Engineer: The target is an alpha/beta fold hydrolase from Streptomycetaceae, possibly one domain of it: MPALHHLLTSDADIAFWDEGEGDAVLLVHGSFGADWFAPLAGLLPGLRVVRTHRAGYGRSRDRSGRLSVTGHTRHLAEVLGAQGIGQAHVVGHSTGGTHALQLAAAHPGIVRSMVLVEAALP

The starting binder is a nanobody, numbered sequentially along its chain: QVQLVESGGGLVQAGGSLRLSCAASGSNSRIIDAGWYRQAPGKQRDFLAVIFSTGSTRYADSVKGRFTISRDNAKNTAYLQMNSLKVEDTAVYYCAAEIGDDYLDFYWGQGTQVTVSS

Modelled complex:
């Protein structure tokens, strides 16, 4: 039932899942577990859960050779945009927390709330 | 150019201990998160442990209670203390780290062999 999707951007091929209905939640993994949030994604009834693999991790491919924090953050915004999601709650683990914070700073209307778990602070 | 260099591997008898070190060097080489993996011949590279910038740690079930990851930020180094070693722990051990710059690049070390004899 959970369908794997891919978004081809200018510099990456981003694997993601978009499951459920309701308020959107974006789950952002860190460096040591691309599927870190896979178990949680199945336990959030009543929410629309978006989970990505960051470029160069898991099922995603980095086509640029080197992506900055800004580049990884742009991919999150692009996935949300491609899925028609104007606002999301964002949960970031480890360096995924860095990307969640940057998403809020760079795209101030897109992040509805934020949960940071063991987050790397810039 | 950032380099991760592992050290401390070698031959040890079952029940023994080894301490692996992973030092990061180069411009903008500050370790953010660090982890250890291992790969036995013919097997996938397996996750063992991670230490996050907050100091919190996570372990694979197979090594929990026997292995301890730690770090020394002043030396830009992560460690893996391996106790109660078993023959099944024989593998090449790899350090991995996310390095703090504008890119948050992820690096692997070259690996160090650990051989546990019965």

How does it sit?

Analyst: Binder Asp33, Tyr37, Val50 and Phe106 surround target Phe32. CDR2 lies against target Trp36, His93, Ser94 and Glu118, while CDR3 follows the target from Arg66 to Val69. All structures and outcomes here are computed predictions, with no binding measured.

Engineer: What does the first trial, p.Asp102Asn/p.Phe106Leu in CDR3, do?

Analyst: It scores far above the start and becomes the running best. Asn102 keeps the backbone hydrogen bond to target Val69, and Leu106 still contacts target Ser31 and Phe32. Binder Asp105 trades its salt bridge with target Arg66 for a hydrogen bond to Tyr57. Neither replacement can take the credit alone.

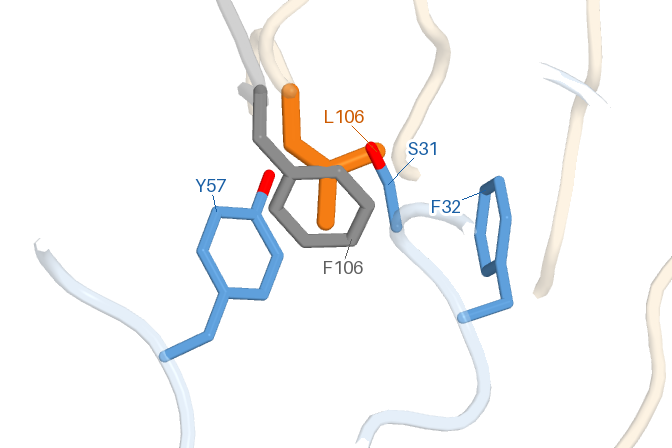
Binder p.Phe106Leu by target Ser31, Phe32 and Tyr57, with the old side chain gray, the new orange and the target blue. Each close-up shows one of several predicted models, with close polar atoms joined by dashes; the discussion ignores those that don't recur across predictions.

Engineer: And p.Asp33Asn/p.Phe52Tyr/p.Asp105Leu?

Analyst: Predicted affinity decreases sharply, and no reliable pose emerges. Asp33 hydrogen-bonded to target Ser94, Phe52 lay against His93, Ser94 and Glu118, and Asp105 bonded to Tyr57. Removing two charges or adding a hydroxyl could be responsible.

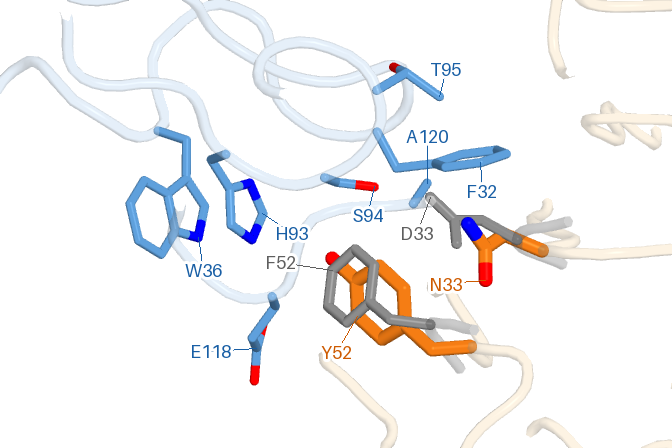
Binder p.Asp33Asn/p.Phe52Tyr near target Phe32, His93, Ser94 and Glu118.

Engineer: What about p.Ser56Thr/p.Arg58Tyr/p.Asp105Gln?

Analyst: The modelled interaction gets weaker. Thr56 preserves the hydrogen bond to target Glu118. Tyr58 still touches target Trp36 but cannot form arginine's salt bridge with Glu118, a plausible cost. Gln105 gives up target Tyr57 and rests against Arg66.

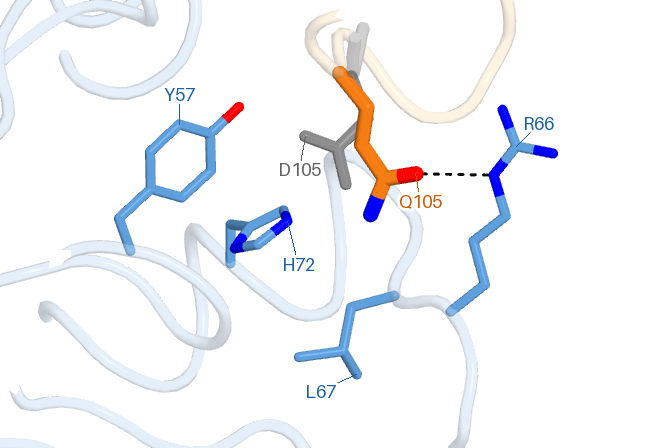
Binder p.Asp105Gln near target Tyr57 and Arg66.

Engineer: How does p.Val50Tyr/p.Ser56Lys fare in CDR2?

Analyst: It scores far below the running best, with placement uncertain. Val50 fitted against target Phe32 and Trp36, and Ser56 bonded to Glu118. Both replacements are bigger, so crowding may outweigh any attraction between lysine and glutamate.

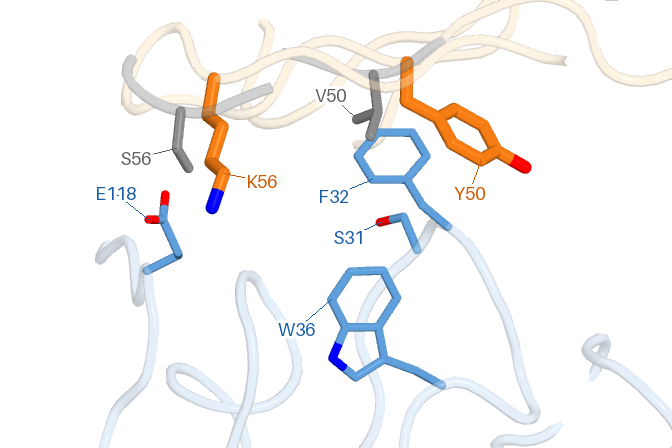
Binder p.Val50Tyr/p.Ser56Lys near target Phe32, Trp36 and Glu118.

Engineer: And p.Gly35Asn/p.Leu106Arg?

Analyst: This pair is predicted to diminish binding greatly. Arg106 bonds to the backbone of target Ser31 and reaches Tyr57, but lacks leucine's contact with Phe32. Binder Asp33 and Tyr37 lose Phe32 too. Gly35 grazed that ring, so a side chain there may displace it.

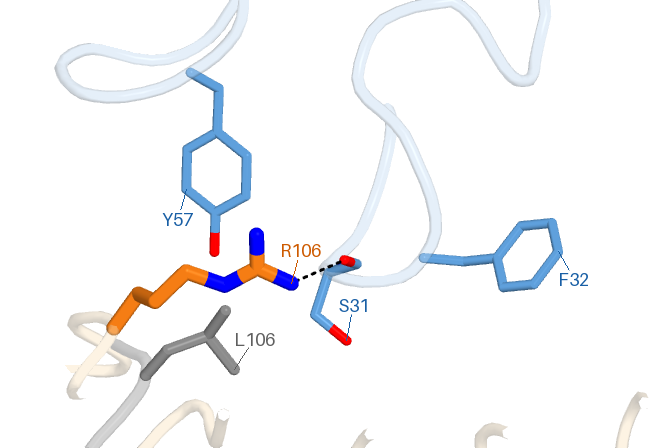
Binder p.Leu106Arg by target Ser31, Phe32 and Tyr57.

Engineer: What happens with p.Gly35Phe/p.Phe52Tyr/p.Glu98Met?

Analyst: The modelled interaction gets much weaker, leaving no dependable pose. Methionine cannot reproduce Glu98's hydrogen bonds to target Ser31 and Thr95, Phe35 adds bulk beside target Phe32, and Tyr52 alters the ring facing His93. Their effects cannot be separated.

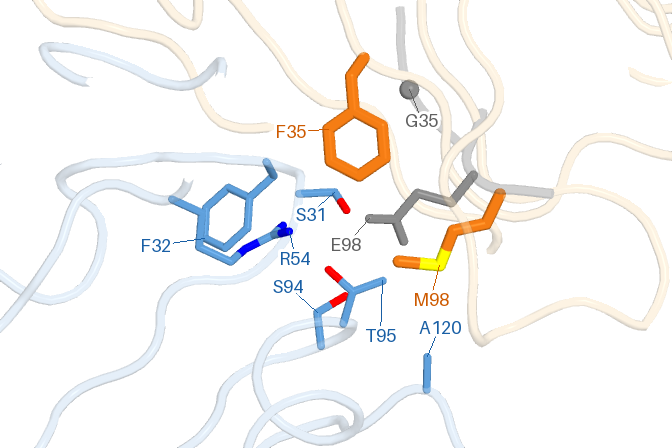
Binder p.Gly35Phe/p.Glu98Met near target Ser31, Phe32, Arg54 and Thr95.

Engineer: What about p.Thr54Val alone?

Analyst: Predicted affinity is essentially unchanged, so the running best stays. Similarly shaped valine touches target Glu118 as threonine did, suggesting this CDR2 hydroxyl is dispensable.

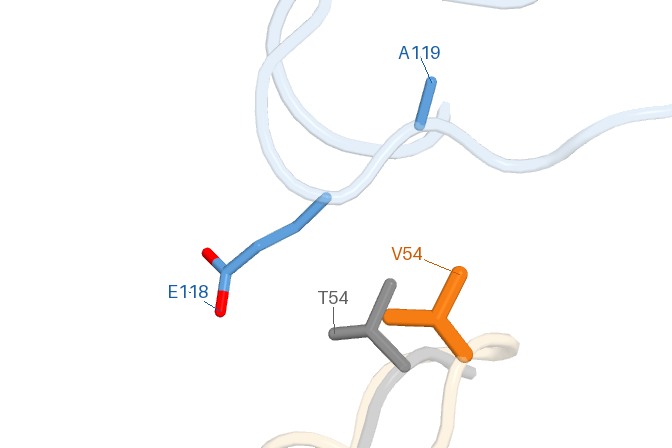
Binder p.Thr54Val beside target Glu118 and Ala119.

Engineer: And p.Asp105Gln/p.Leu106Phe?

Analyst: Predicted affinity decreases steeply, and the pose is unresolved. Asp105 bonded to target Tyr57, while Leu106 touched Ser31 and Phe32. Phenylalanine was accommodated in the starting design, so suspicion leans toward losing the acid near target Arg66.

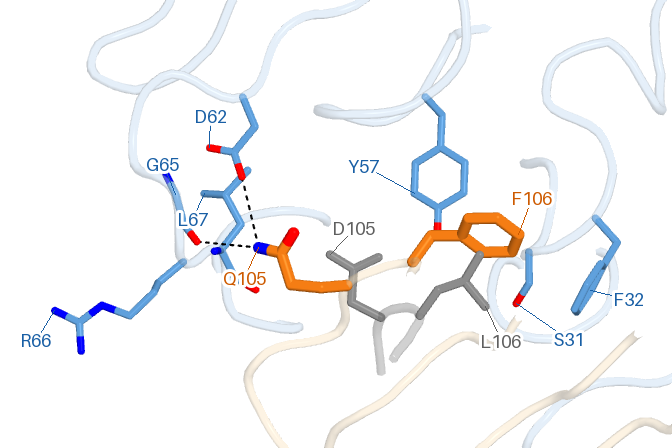
Binder p.Asp105Gln/p.Leu106Phe near target Phe32, Tyr57 and Arg66.

Engineer: How about p.Ala34Gly/p.Gly35Pro/p.Thr54Val?

Analyst: It scores below the running best. CDR1 positions 34 and 35 lose their light contact with target Phe32, and binder Asp33 and Tyr37 also leave that ring. Val54 still touches target Glu118 and was neutral alone, pointing to the CDR1 replacements, which may reshape the backbone.

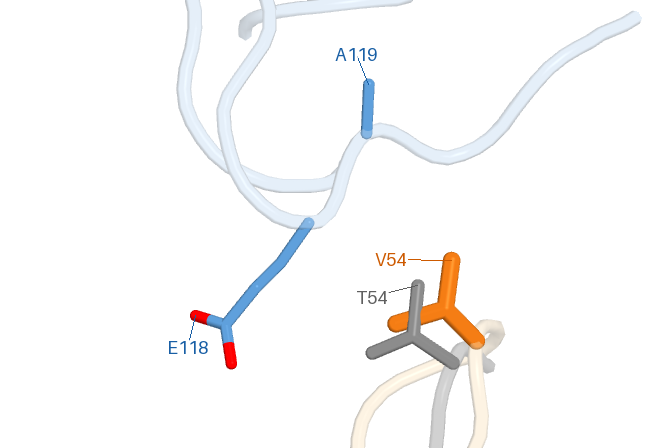
Binder p.Thr54Val next to target Glu118 and Ala119.

Engineer: What does p.Phe52Glu do?

Analyst: It is predicted to diminish binding severely, with no trustworthy pose. The ring covered target His93, Ser94 and Glu118. Glutamate probably sacrifices that packing while bringing like charges together.

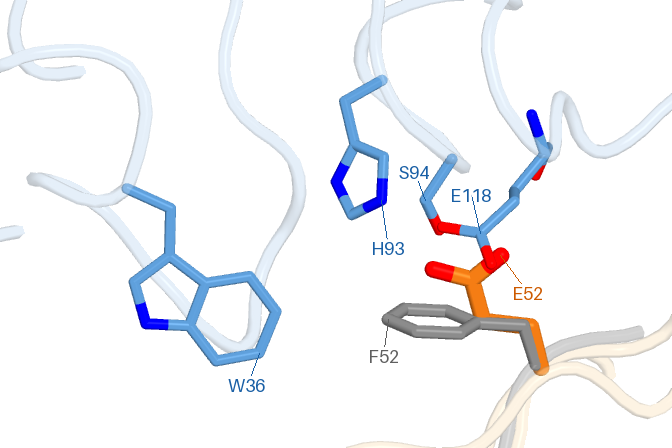
Binder p.Phe52Glu laid onto the earlier pose, near target Trp36, His93, Ser94 and Glu118.

Engineer: And p.Val50Trp?

Analyst: The modelled interaction gets weaker. Position 50 keeps target Phe32 but exchanges Trp36 for Ser31. Phe32 now meets binder Phe52 and Arg58 instead of Asp33 and Tyr37, suggesting that tryptophan pushes it out of place.

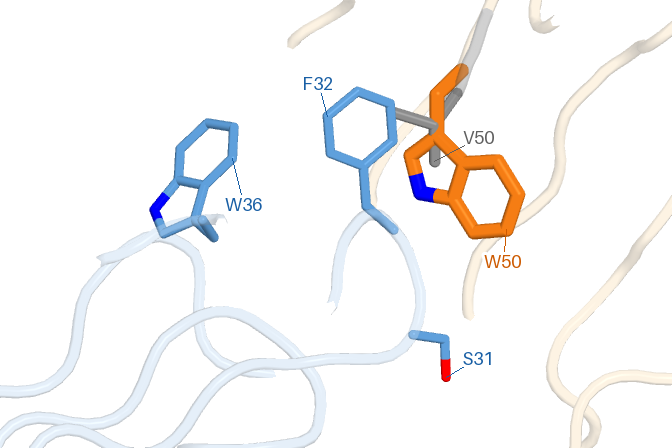
Binder p.Val50Trp among target Ser31, Phe32 and Trp36.

Engineer: What comes of p.Thr54Ser/p.Ser56Phe/p.Tyr103Glu?

Analyst: It scores far below the running best and cannot be placed reliably. Thr54 and Ser56 both met target Glu118, and Phe56 has no hydroxyl to bond with it. Glu103 removes the ring lying along target Arg66, Leu67 and Ser68. Either loss could matter.

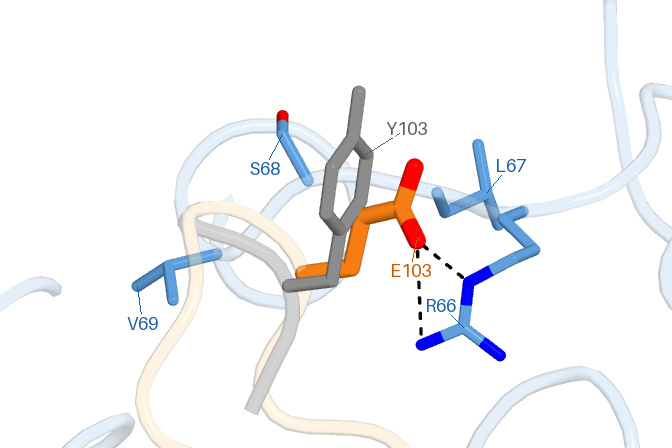
Binder p.Tyr103Glu near target Arg66, Leu67, Ser68 and Val69.

Engineer: And p.Thr54Val/p.Gly100Leu/p.Leu106Lys?

Analyst: Predicted affinity increases, making this the running best. Val54 stays against target Glu118. Leu100 brushes target Val69 and Pro122, where glycine had no steady contact. Lys106 keeps target Phe32 and adds Tyr57 and a bond to Ser31's backbone, while binder Asn102 loses its bond to Val69. The CDR3 replacements are the likelier contributors, though neither is isolated.

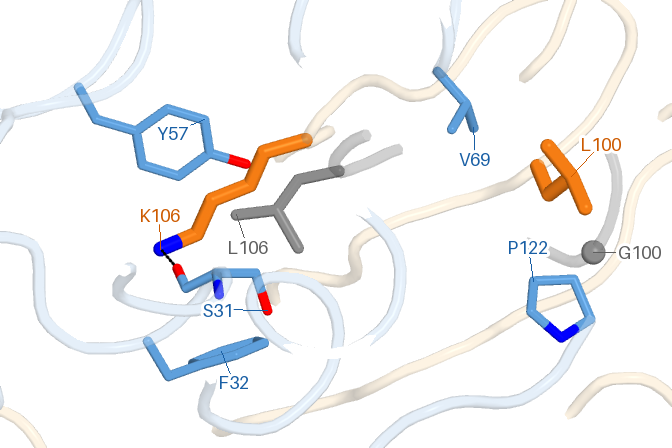
Binder p.Gly100Leu/p.Leu106Lys with target Ser31, Phe32, Tyr57, Val69 and Pro122.

Engineer: What about p.Tyr103Ser?

Analyst: It is predicted to diminish binding. Serine hydrogen-bonds to target Arg66 and touches Ser68, but tyrosine's packing against Arg66 and Leu67 goes. Binder Leu104 also loses its backbone bonds to target Leu67 and His72, so the ring may brace this stretch of CDR3.

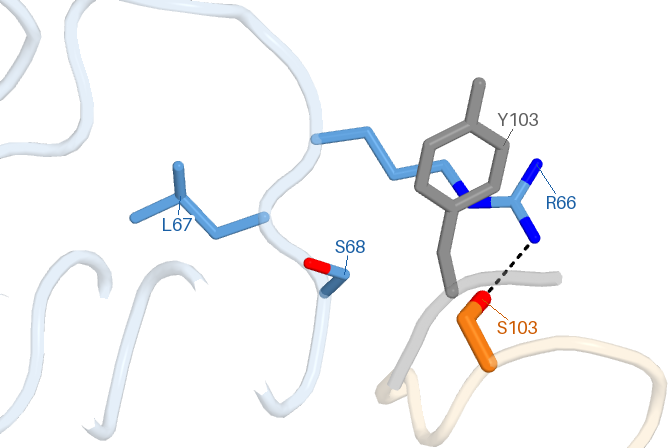
Binder p.Tyr103Ser beside target Arg66, Leu67 and Ser68.

Engineer: And p.Ala34Tyr/p.Arg58Asn?

Analyst: The modelled interaction gets far weaker. Tyr34, like alanine, only grazes target Phe32. Asn58 touches target Trp36 but forfeits the Glu118 salt bridge, and binder Leu104 loses its backbone bonds. Both trials removing Arg58 suggest its charge helps, though neither changes it alone.

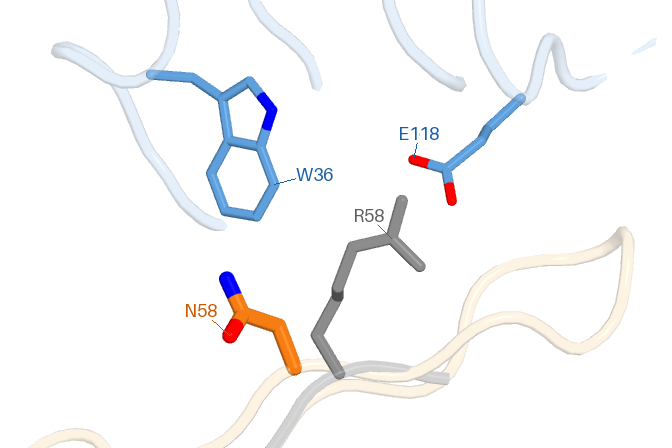
Binder p.Arg58Asn near target Trp36 and Glu118.

Engineer: How does p.Arg30Ile/p.Asp33Phe fare in CDR1?

Analyst: Predicted affinity decreases substantially. Position 30 loses a faint contact with target Pro122. Phe33 touches target Phe32 but cannot make aspartate's hydrogen bonds to Ser31 and Ser94, and binder Tyr37 and Ala96 lose Phe32. The lost polar anchor seems the likelier cause.

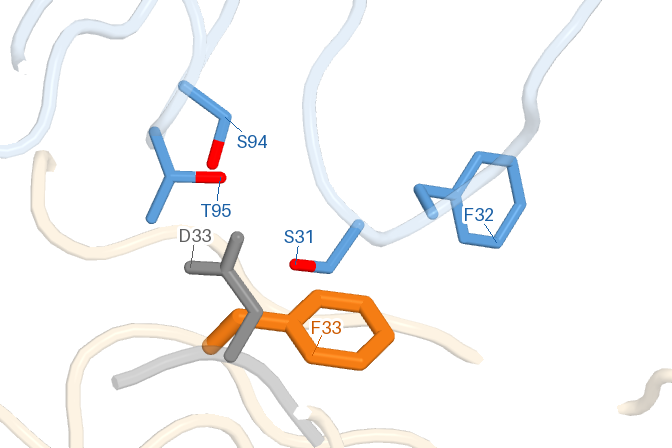
Binder p.Asp33Phe among target Ser31, Phe32, Ser94 and Thr95.

Engineer: What does p.Lys106Phe do?

Analyst: It is predicted to boost binding and becomes the running best. The bond to target Ser31's backbone goes, but phenylalanine keeps contact with Phe32 and Tyr57, aromatic neighbours that plausibly suit a ring. Since this restores the starting residue, the first trial's gain may owe more to Asn102, or position 106 may depend on its surroundings.

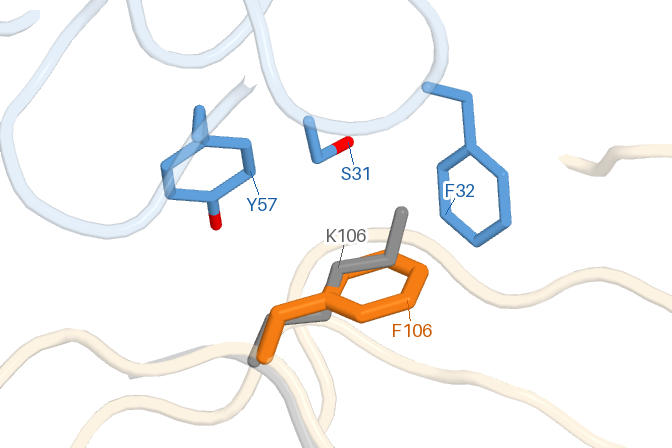
Binder p.Lys106Phe by target Ser31, Phe32 and Tyr57.

Engineer: And p.Ser53Ile in CDR2?

Analyst: It scores below the running best. Serine skimmed target Ala119 and Ala120, whereas isoleucine sits against Ala120. The contacts do not explain the decline.

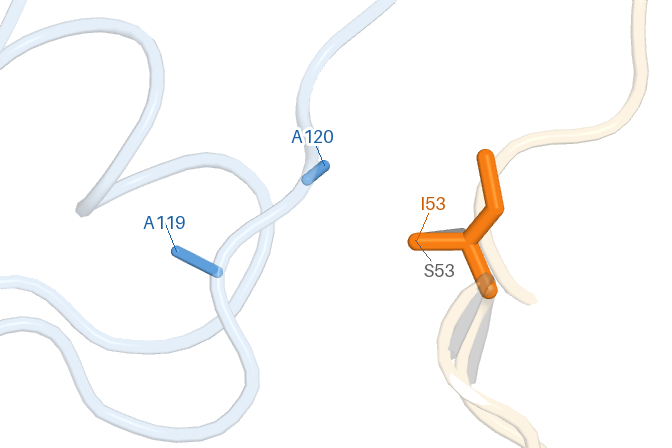
Binder p.Ser53Ile beside target Ala119 and Ala120.

Engineer: Which design is best overall?

Analyst: The one carrying p.Thr54Val/p.Gly100Leu/p.Asp102Asn relative to the start. It scores far above the starting design, with a confidently predicted interface: QVQLVESGGGLVQAGGSLRLSCAASGSNSRIIDAGWYRQAPGKQRDFLAVIFSVGSTRYADSVKGRFTISRDNAKNTAYLQMNSLKVEDTAVYYCAAEILDNYLDFYWGQGTQVTVSS

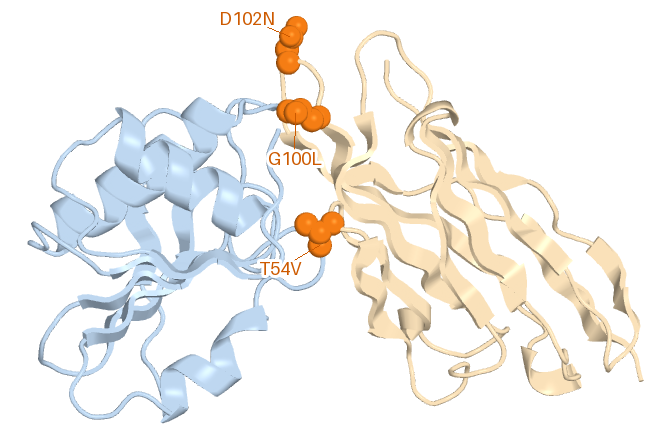
The final complex, with the target pale blue, the binder pale orange and side chains differing from the start as orange spheres.

Engineer: What does this target want from a binder?

Analyst: The predictions favor enclosing target Phe32 with binder Tyr37, Ala96, a compact Val50 and an aromatic Phe106, with Gly35 leaving room. Binder Asp33 and Glu98 supply polar anchors around target Ser31, Ser94 and Thr95. Near target Glu118, they favor the Phe52 ring, a small hydrogen-bond donor at 56 and positive Arg58. Along target Arg66 and Leu67, they favor Tyr103's ring, Leu104's backbone bonds and acids at 101 and 105. Leu100 and Asn102 belong to improved designs, without individual proof. Avoid crowding target Phe32, putting an acid at binder position 52, shrinking Tyr103 or trading polar anchors for hydrophobic bulk.